# Reading a nanobody interface on a PqqD family protein

The target is a PqqD family protein from Mediterraneibacter, or possibly one domain of it. The site is largely helical, with adjoining strand and loop, and mixes hydrophobic side chains with acidic ones. The binder is a 124-residue nanobody, numbered sequentially along its chain rather than by an antibody scheme.

Target sequence: MTKGKGREIIWLLAEKFRTNPEFIYREIAGEFVLIPSGETARQFNGLASLNKTGVFLWKLLEQERTLKELSIAFAEEYELTEEQSLEDVTAFLELALTRKLIIRS

Starting nanobody: QVQLVESGGGLVQAGGSLRLSCAASGRTRGINNMGWFRQAPGKEREFVAAIKGFFGDIYYADSVKGRFTISRDNAKNTVYLQMNSLKPEDTAVYYCAASRSIRDPTRAEYYDYWGQGTQVTVSS

Here is the predicted structure of the unmutated complex.
Amino acid sequence: MTKGKGREIIWLLAEKFRTNPEFIYREIAGEFVLIPSGETARQFNGLASLNKTGVFLWKLLEQERTLKELSIAFAEEYELTEEQSLEDVTAFLELALTRKLIIRS
Amino acid sequence: QVQLVESGGGLVQAGGSLRLSCAASGRTRGINNMGWFRQAPGKEREFVAAIKGFFGDIYYADSVKGRFTISRDNAKNTVYLQMNSLKPEDTAVYYCAASRSIRDPTRAEYYDYWGQGTQVTVSS
Repeated sequence: MTKGKGREIIWLLAEKFRTNPEFIYREIAGEFVLIPSGETARQFNGLASLNKTGVFLWKLLEQERTLKELSIAFAEEYELTEEQSLEDVTAFLELALTRKLIIRS
Repeated sequence: QVQLVESGGGLVQAGGSLRLSCAASGRTRGINNMGWFRQAPGKEREFVAAIKGFFGDIYYADSVKGRFTISRDNAKNTVYLQMNSLKPEDTAVYYCAASRSIRDPTRAEYYDYWGQGTQVTVSS
């Protein structure tokens, strides 16, 4: 698990995240896709879909959110422990930031 | 509260193909990882294939790479395992597994829900 001391130090309490406006969310034939636009479309690496839990986090992030706010909402929605939720949301944010789907704000 | 039901197992000649399905029902909200494990008589349960997390990253055991393909239908909470070029050593009970967490999907201990299994028998 990635709940190590070093990674938690990187996620400050005040740090906020939001969706990258260069990605447009669409539901197409039961799939939940993120479509790059503008200059991001030239650099797109092929990742285009989310599962239902990823859509929930994506839509929350259409407004600025902290890790804590996301983790609390995710735990409530999916009946997870605080520990499970924090791990999952942290992993979501790490991947989404690397892929430029989410930005720091 | 989650039930996993496998189907599609059976007897097949070496070199043949089978497609397994696993349908999740009940309180399926929040299922993130889904995968397949198998257990041959007298052996420990081993990882076969999985789809991980929010973005659907796919993992295969080395022994099945290039022959098996895992896929999912997010709207139906169903995962599939297309098994091609089957060998006698693929004979096992195949189990579907699911987890709400995105922990390492190759580790059986991280799965919360398990199906009852479906038998696959590959004759030479």

At the outset, the nanobody's CDR1 lies by target Glu77, Tyr78 and Glu79, its CDR2 by the surface around target Asn51 and Phe92, and its CDR3 by target Glu87 and Asp88. Every structure and effect described here comes from computation, not measurement. Each mutant is made from the running best and compared with it.

## The CDR2 aromatics and the flanking loops

Phe54Leu in the binder is expected to lower affinity for the target sharply. In CDR2, Phe54 makes a main-chain hydrogen bond with target Asn51 and sets its ring against target Thr53, Gly54, Leu57, Phe74, Asp88 and Phe92. The leucine mutant has no reliable modelled pose, which suggests that a smaller hydrophobe cannot replace the broad, flat ring.

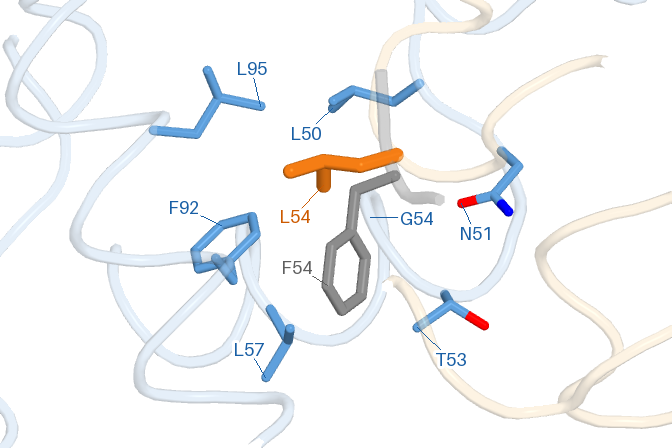
Phe54Leu near target Asn51, Leu57 and Phe92, with the old side chain in gray, the new one in orange and target residues in blue. Throughout, dashed lines are the polar contacts of just the one model drawn; a bond that most other predictions lack is treated as absent in the text.

The affinity of the CDR3 double mutant Arg100Ser/Ile102Ser probably sinks below that of the running best. Arg100 only grazes the target here, as does its replacement. Ile102 rests against target Asp88 and Ala91, with a backbone hydrogen bond to Asp88, whereas Ser102 offers just a hydrogen bond to Asp88. Lost nonpolar contact may matter, but the substitutions cannot be separated.

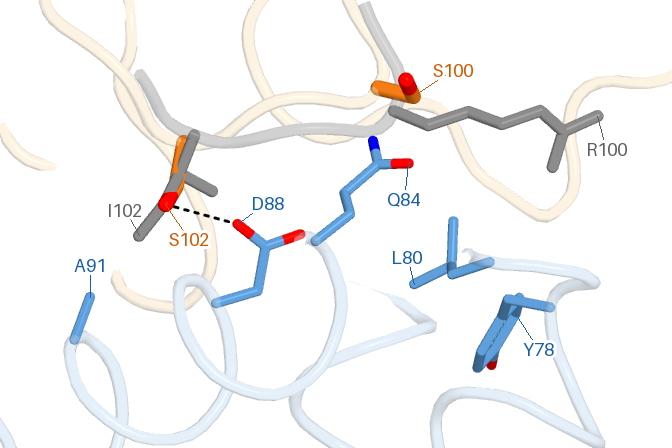
Arg100Ser and Ile102Ser with target Tyr78, Leu80, Gln84, Asp88 and Ala91.

Carrying Phe54Glu, the binder is predicted to be impaired in binding relative to the running best. The ring's contacts give way to an uncertain pose. A carboxylate is plausibly a poor guest in a largely nonpolar pocket bordered by target Asp88.

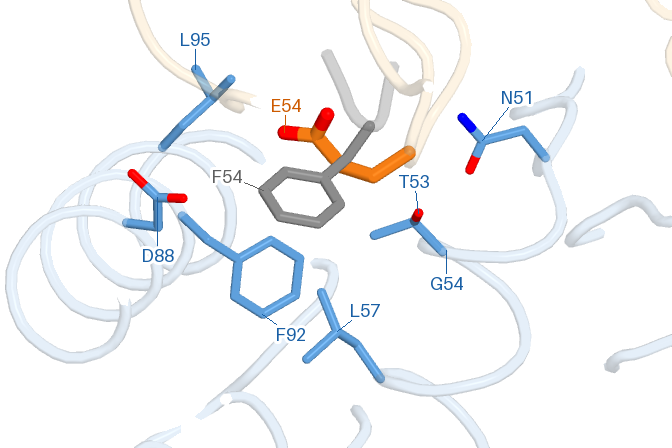
Phe54Glu with target Thr53, Leu57, Asp88 and Phe92.

With Arg29Asp and Ile102Val, the binder may well bind the target more avidly, and this mutant becomes the running best. In CDR1, Asp29 gives up the arginine's salt bridge and hydrogen bond to target Glu77 but stays against target Tyr78. Val102 meets target Asp88 and Ala91 more lightly than isoleucine does, while framework Asn74 gains contact with target Phe32. These mostly reduced contacts do not explain the gain, and neither substitution can claim it alone.

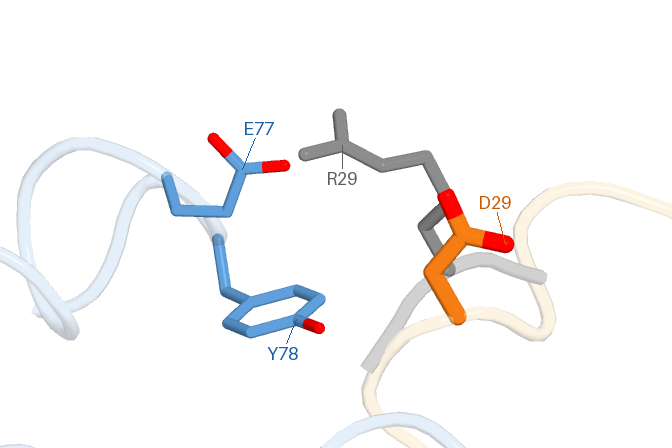
Arg29Asp with target Glu77 and Tyr78.

Ala108Pro in CDR3 is expected to leave affinity for the target about intact. Neither residue makes a persistent target contact, so the loop seems to tolerate proline away from the interface, although binder Asn74 loses touch with target Phe32. The running best keeps alanine.

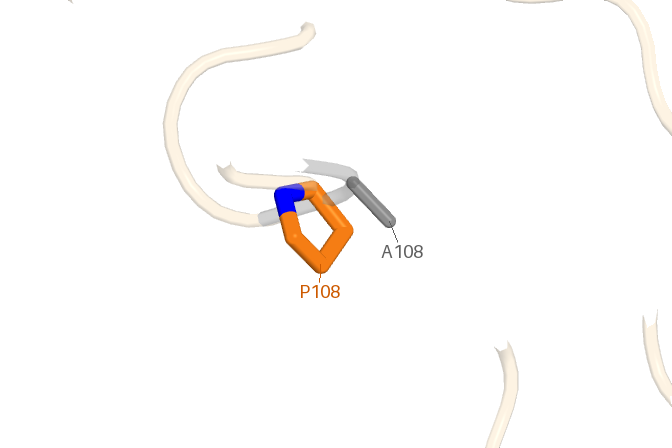
Ala108Pro, with no target residue near enough to be drawn.

## CDR2 and the neighbouring CDR3 contacts

The Asp57Glu mutant's affinity probably rises above that of the running best, and the substitution is carried forward. In CDR2, Asp57 forms a salt bridge with target Arg99, whereas the longer glutamate merely brushes target Leu95. Binder Asp29 also loses its contact with target Tyr78. The extra methylene may suit the nonpolar edge of the site, but the contacts offer no clear explanation.

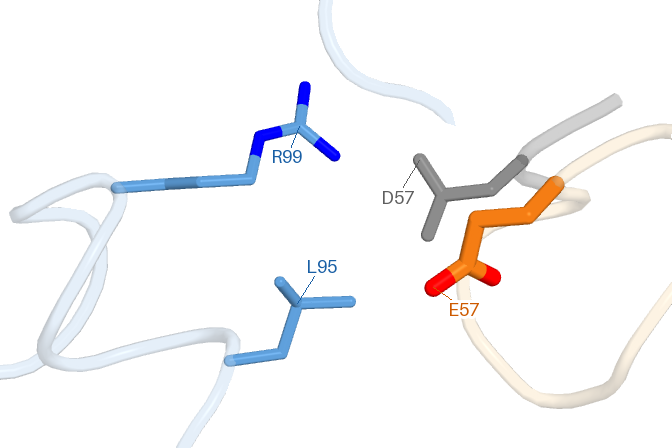
Asp57Glu with target Leu95 and Arg99.

Carrying Phe54Leu on this newer background, the binder is predicted to be severely impaired in binding. The phenylalanine's contacts, from target Asn51 across to Phe92, again give way to an unreliable pose. The substitutions gained so far apparently cannot compensate for the ring.

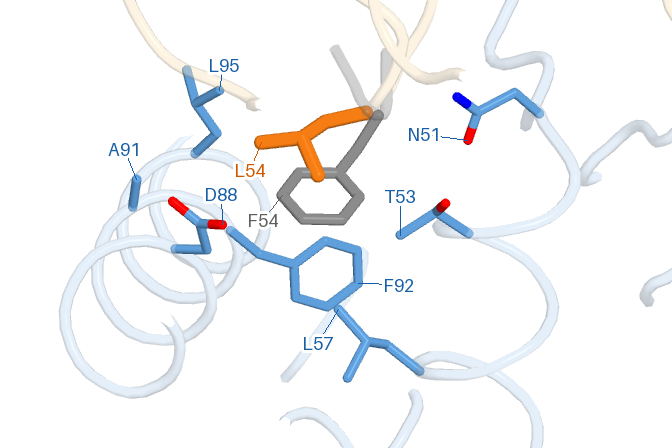
Phe54Leu with target Asn51, Thr53, Leu57 and Phe92.

With Gly53Asn in CDR2, the binder may well bind the target far less avidly. Gly53 hydrogen-bonds through its backbone to target Asn51, and the mutant cannot be placed with confidence. A side chain here may crowd that close approach, or disfavor a backbone conformation that positions binder Phe54.

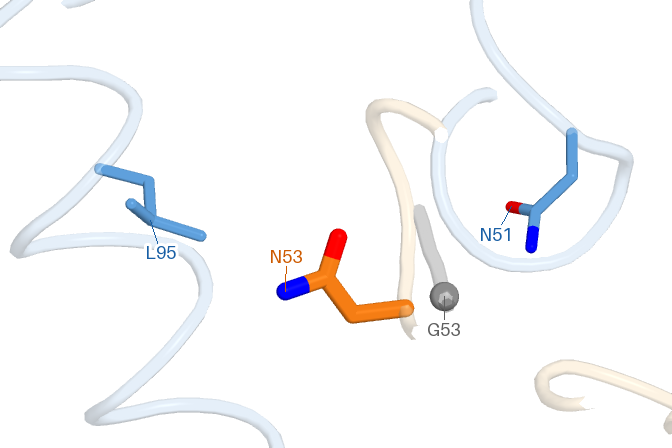
Gly53Asn with target Asn51 and Leu95.

Ser101Lys in CDR3 is expected to lower affinity greatly. Serine and lysine both only skim target Gln84 and Asp88, so the new charge finds no salt bridge. Elsewhere, binder Asp29 loses a salt bridge to target Lys52, and binder Arg100 loses a hydrogen bond to the backbone of target Tyr78, both present in the running best. The long side chain may be displacing the loops.

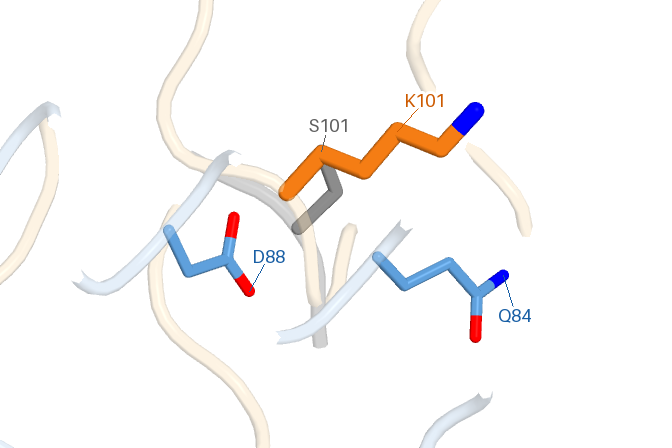
Ser101Lys with target Gln84 and Asp88.

The Phe54Leu/Phe55Tyr mutant's affinity probably sinks far below that of the running best. Next to the Phe54 pocket, binder Phe55 occupies a hydrophobic patch formed by target Leu50, Phe92, Leu95, Ala96 and Leu101. The mutant has no dependable pose. Since Phe54Leu does this alone, we learn only that tyrosine fails to rescue it.

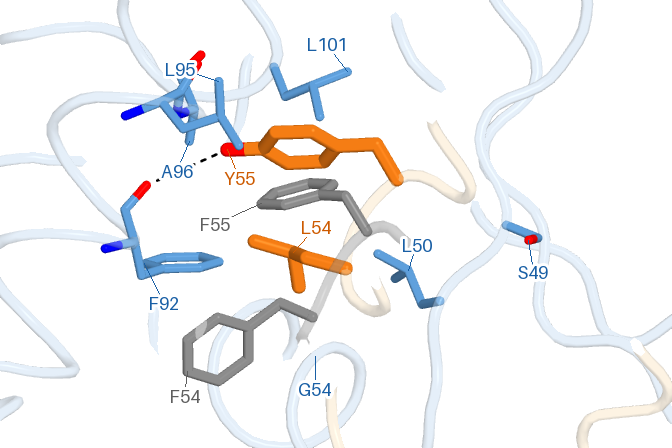
Phe54Leu and Phe55Tyr with target Leu50, Phe92, Leu95, Ala96 and Leu101.

## CDR1 and the CDR2 pocket with its rim

Carrying Arg27Lys and Asn32Gly in CDR1, the binder is predicted to be improved in binding, and it becomes the running best. Lys27 only grazes target Glu79, where arginine makes a salt bridge, and Gly32 gives up the asparagine's hydrogen bonds to target Asn51 and Thr53. In exchange, the backbone of binder Ile31 bonds to target Asn51, and that of binder Asn74 to target Glu31. The loop may settle closer, though the credit belongs to the pair.

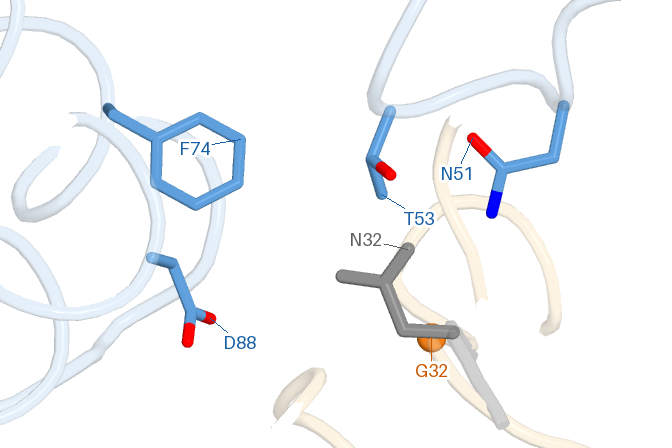
Asn32Gly with target Asn51, Thr53, Phe74 and Asp88.

With the reversion Glu57Asp, the binder may well bind the target less avidly. Glu57 by now rests against target Leu95. Aspartate trades that for the salt bridge to target Arg99, and binder Phe54 gains a backbone hydrogen bond to target Asn51. Both directions of this swap thus favor glutamate, hinting that the Leu95 contact is worth more than the ion pair.

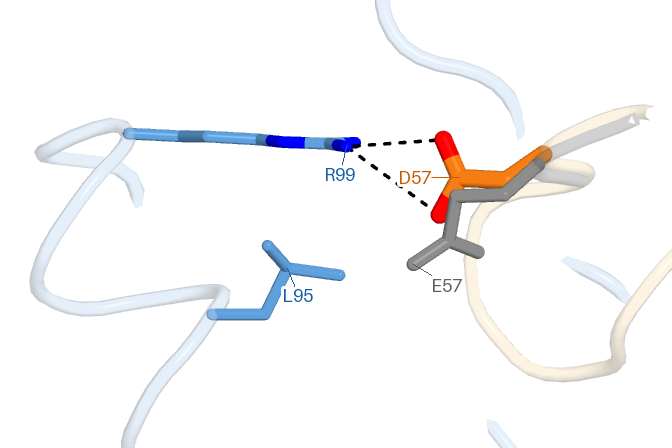
Glu57Asp with target Leu95 and Arg99.

Phe54Gln is expected to lower affinity for the target steeply. Glutamine keeps the main-chain bond to target Asn51, still touches target Gly54 and Phe92, and adds a hydrogen bond to target Thr53, but it loses target Leu57, Phe74 and Asp88. Binder Asn74, Ala75 and Arg100 lose contacts too. A polar bond seems poor payment for an underfilled pocket.

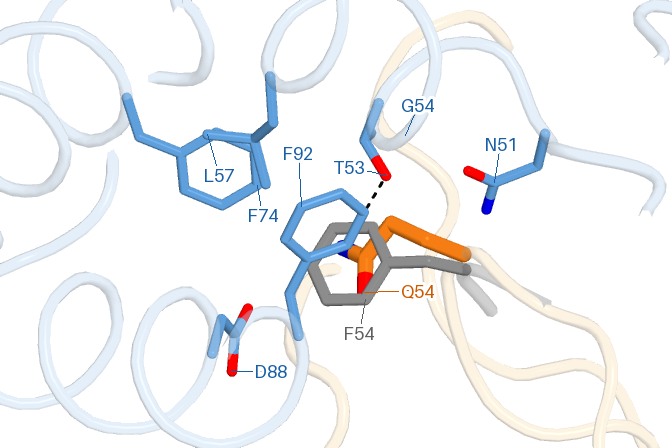
Phe54Gln with target Asn51, Thr53, Leu57, Phe74 and Phe92.

The Phe54Ile mutant's affinity probably falls well below that of the running best. As with leucine, no trustworthy pose replaces the ring's contacts. Isoleucine is hydrophobic but short and branched, which again points to shape as well as greasiness being required.

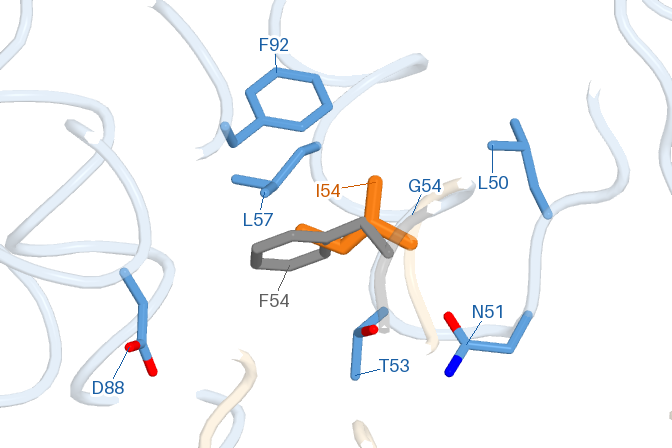
Phe54Ile with target Thr53, Gly54, Leu57 and Phe92.

## CDR3, the acidic surface and CDR2

Carrying Arg100Met and Arg103Thr, the binder is predicted to be impaired in binding. Arg100 now hydrogen-bonds to the backbone of target Tyr78 and Glu79 and lies along target Leu80, while methionine only brushes target Leu80 and Asp88. Thr103 keeps a hydrogen bond to target Gln84 but loses the salt bridge to target Glu87. Framework contacts with target Gly30 and Phe32 also go. Removing positive charge beside an acidic surface is a plausible cause, though either substitution could be responsible.

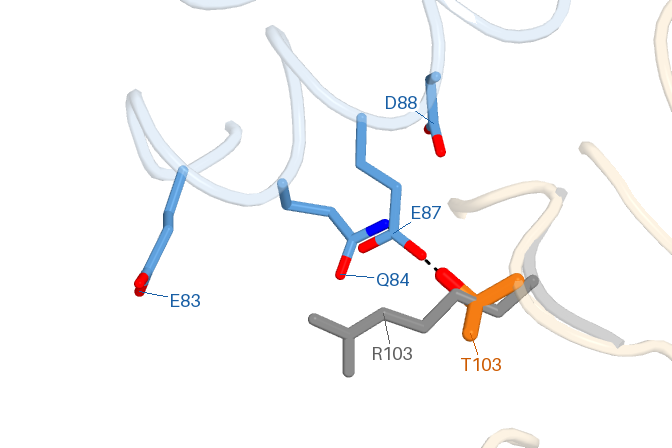
Arg103Thr with target Glu83, Gln84, Glu87 and Asp88.

With the reversions Lys27Arg and Glu57Asp together, the binder may well bind much less avidly. Salt bridges to target Glu79 and Arg99 return, but binder Asn74 and Ala75 lose contacts with target Gly30, Phe32 and Leu50. The drop exceeds that for Glu57Asp alone, so Arg27 appears to add a cost here. These ion pairs may hold the nanobody in a less favorable orientation.

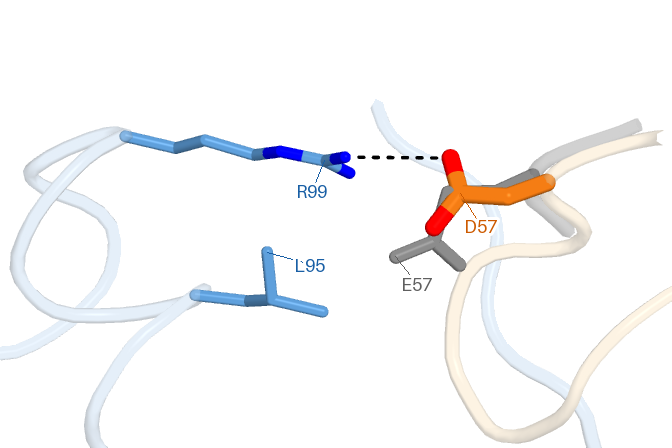
Glu57Asp in the double mutant, with target Leu95 and Arg99.

Arg100Ser on its own is expected to lower affinity substantially. Serine cannot reach the backbone of target Tyr78 and Glu79 or cover target Leu80, and it only skims target Gln84 and Asp88. Arginine's length and hydrogen-bond donors both seem useful. The earlier double mutant containing Arg100Ser loses less, perhaps because Arg100 is barely engaged in the starting design.

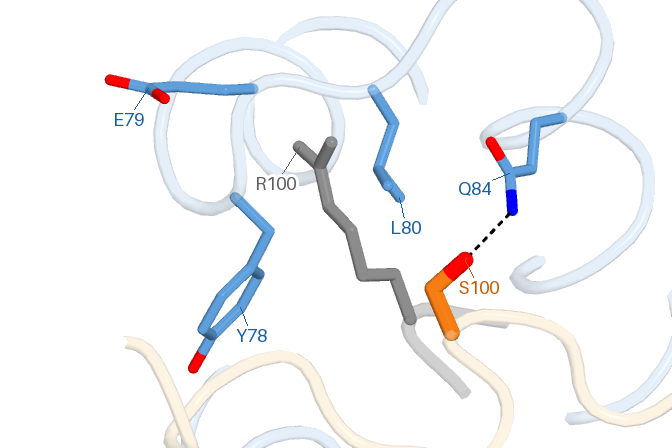
Arg100Ser with target Tyr78, Glu79, Leu80 and Gln84.

The Ser101Thr mutant's affinity probably rises above that of the running best, which it replaces. Ser101 lies against target Gln84, while threonine reaches both Gln84 and Asp88, and binder Phe54 gains a backbone hydrogen bond to target Asn51. An added methyl group seems to fill a small space that lysine is too long to use.

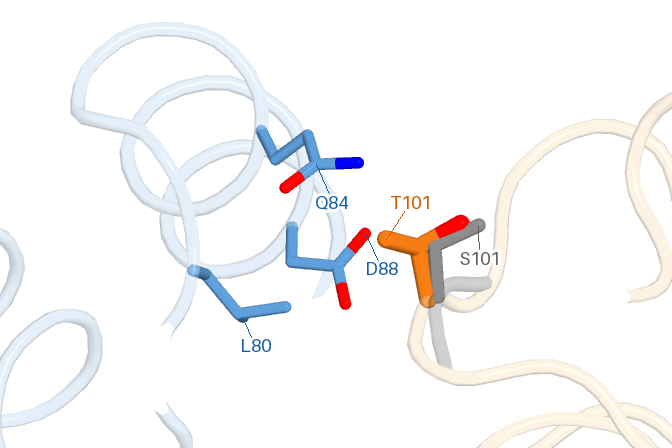
Ser101Thr with target Leu80, Gln84 and Asp88.

Carrying Phe54Arg, the binder is predicted to be greatly impaired in binding. Phenylalanine here combines its ring contacts with backbone hydrogen bonds to target Asn51, whereas the arginine mutant has no credible pose. Despite nearby target Asp88, the pocket seems ill suited to a flexible, charged side chain.

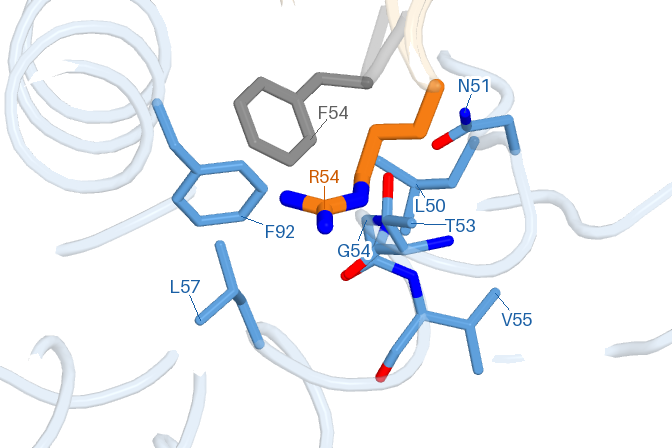
Phe54Arg, laid onto the earlier design's pose, with target Leu50, Asn51, Thr53, Leu57 and Phe92.

## What the target wants from a binder

The overall best design carries Arg27Lys, Arg29Asp, Asn32Gly, Asp57Glu, Ser101Thr and Ile102Val. It is predicted to bind far better than the starting nanobody, with a confidently modelled interface.

Final nanobody: QVQLVESGGGLVQAGGSLRLSCAASGKTDGIGNMGWFRQAPGKEREFVAAIKGFFGEIYYADSVKGRFTISRDNAKNTVYLQMNSLKPEDTAVYYCAASRTVRDPTRAEYYDYWGQGTQVTVSS

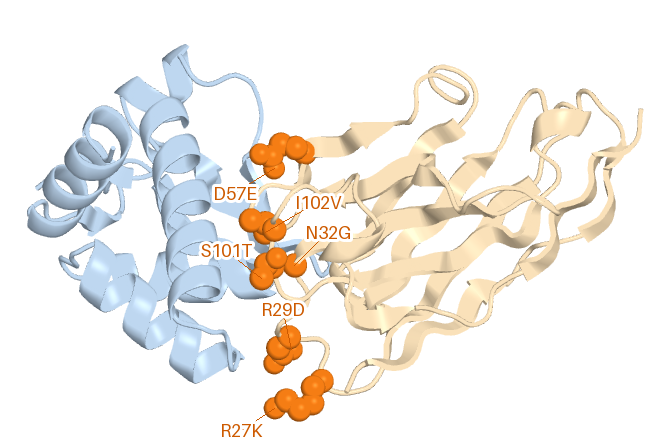
The whole final complex, with the target in pale blue, the binder in pale orange and side chains that differ from the start as orange spheres.

Above all, the predictions favor phenylalanine at binder position 54, filling the pocket by target Leu57, Phe74 and Phe92, with glycine before it and backbone hydrogen bonds to target Asn51. Binder Phe55 covers the adjoining hydrophobic patch, although it is never varied alone. At binder position 57, glutamate is preferred to aspartate.

In CDR3, the predictions favor Arg100 reaching the backbone of target Glu79, and a compact threonine at 101 against target Gln84 and Asp88. Binder Val102 meets target Asp88 and binder Arg103 pairs with target Glu87, but neither is tested separately. In CDR1, the favored combination is Lys27, Asp29 and Gly32, with Asp29 paired to target Lys52 and the Ile31 backbone bonded to target Asn51.

The predictions argue against aliphatic, polar or charged replacements for binder Phe54, asparagine at 53, serine at 100 and lysine at 101. They also warn against keeping a salt bridge for its own sake, since the favored design does without those to target Glu77, Glu79 and Arg99.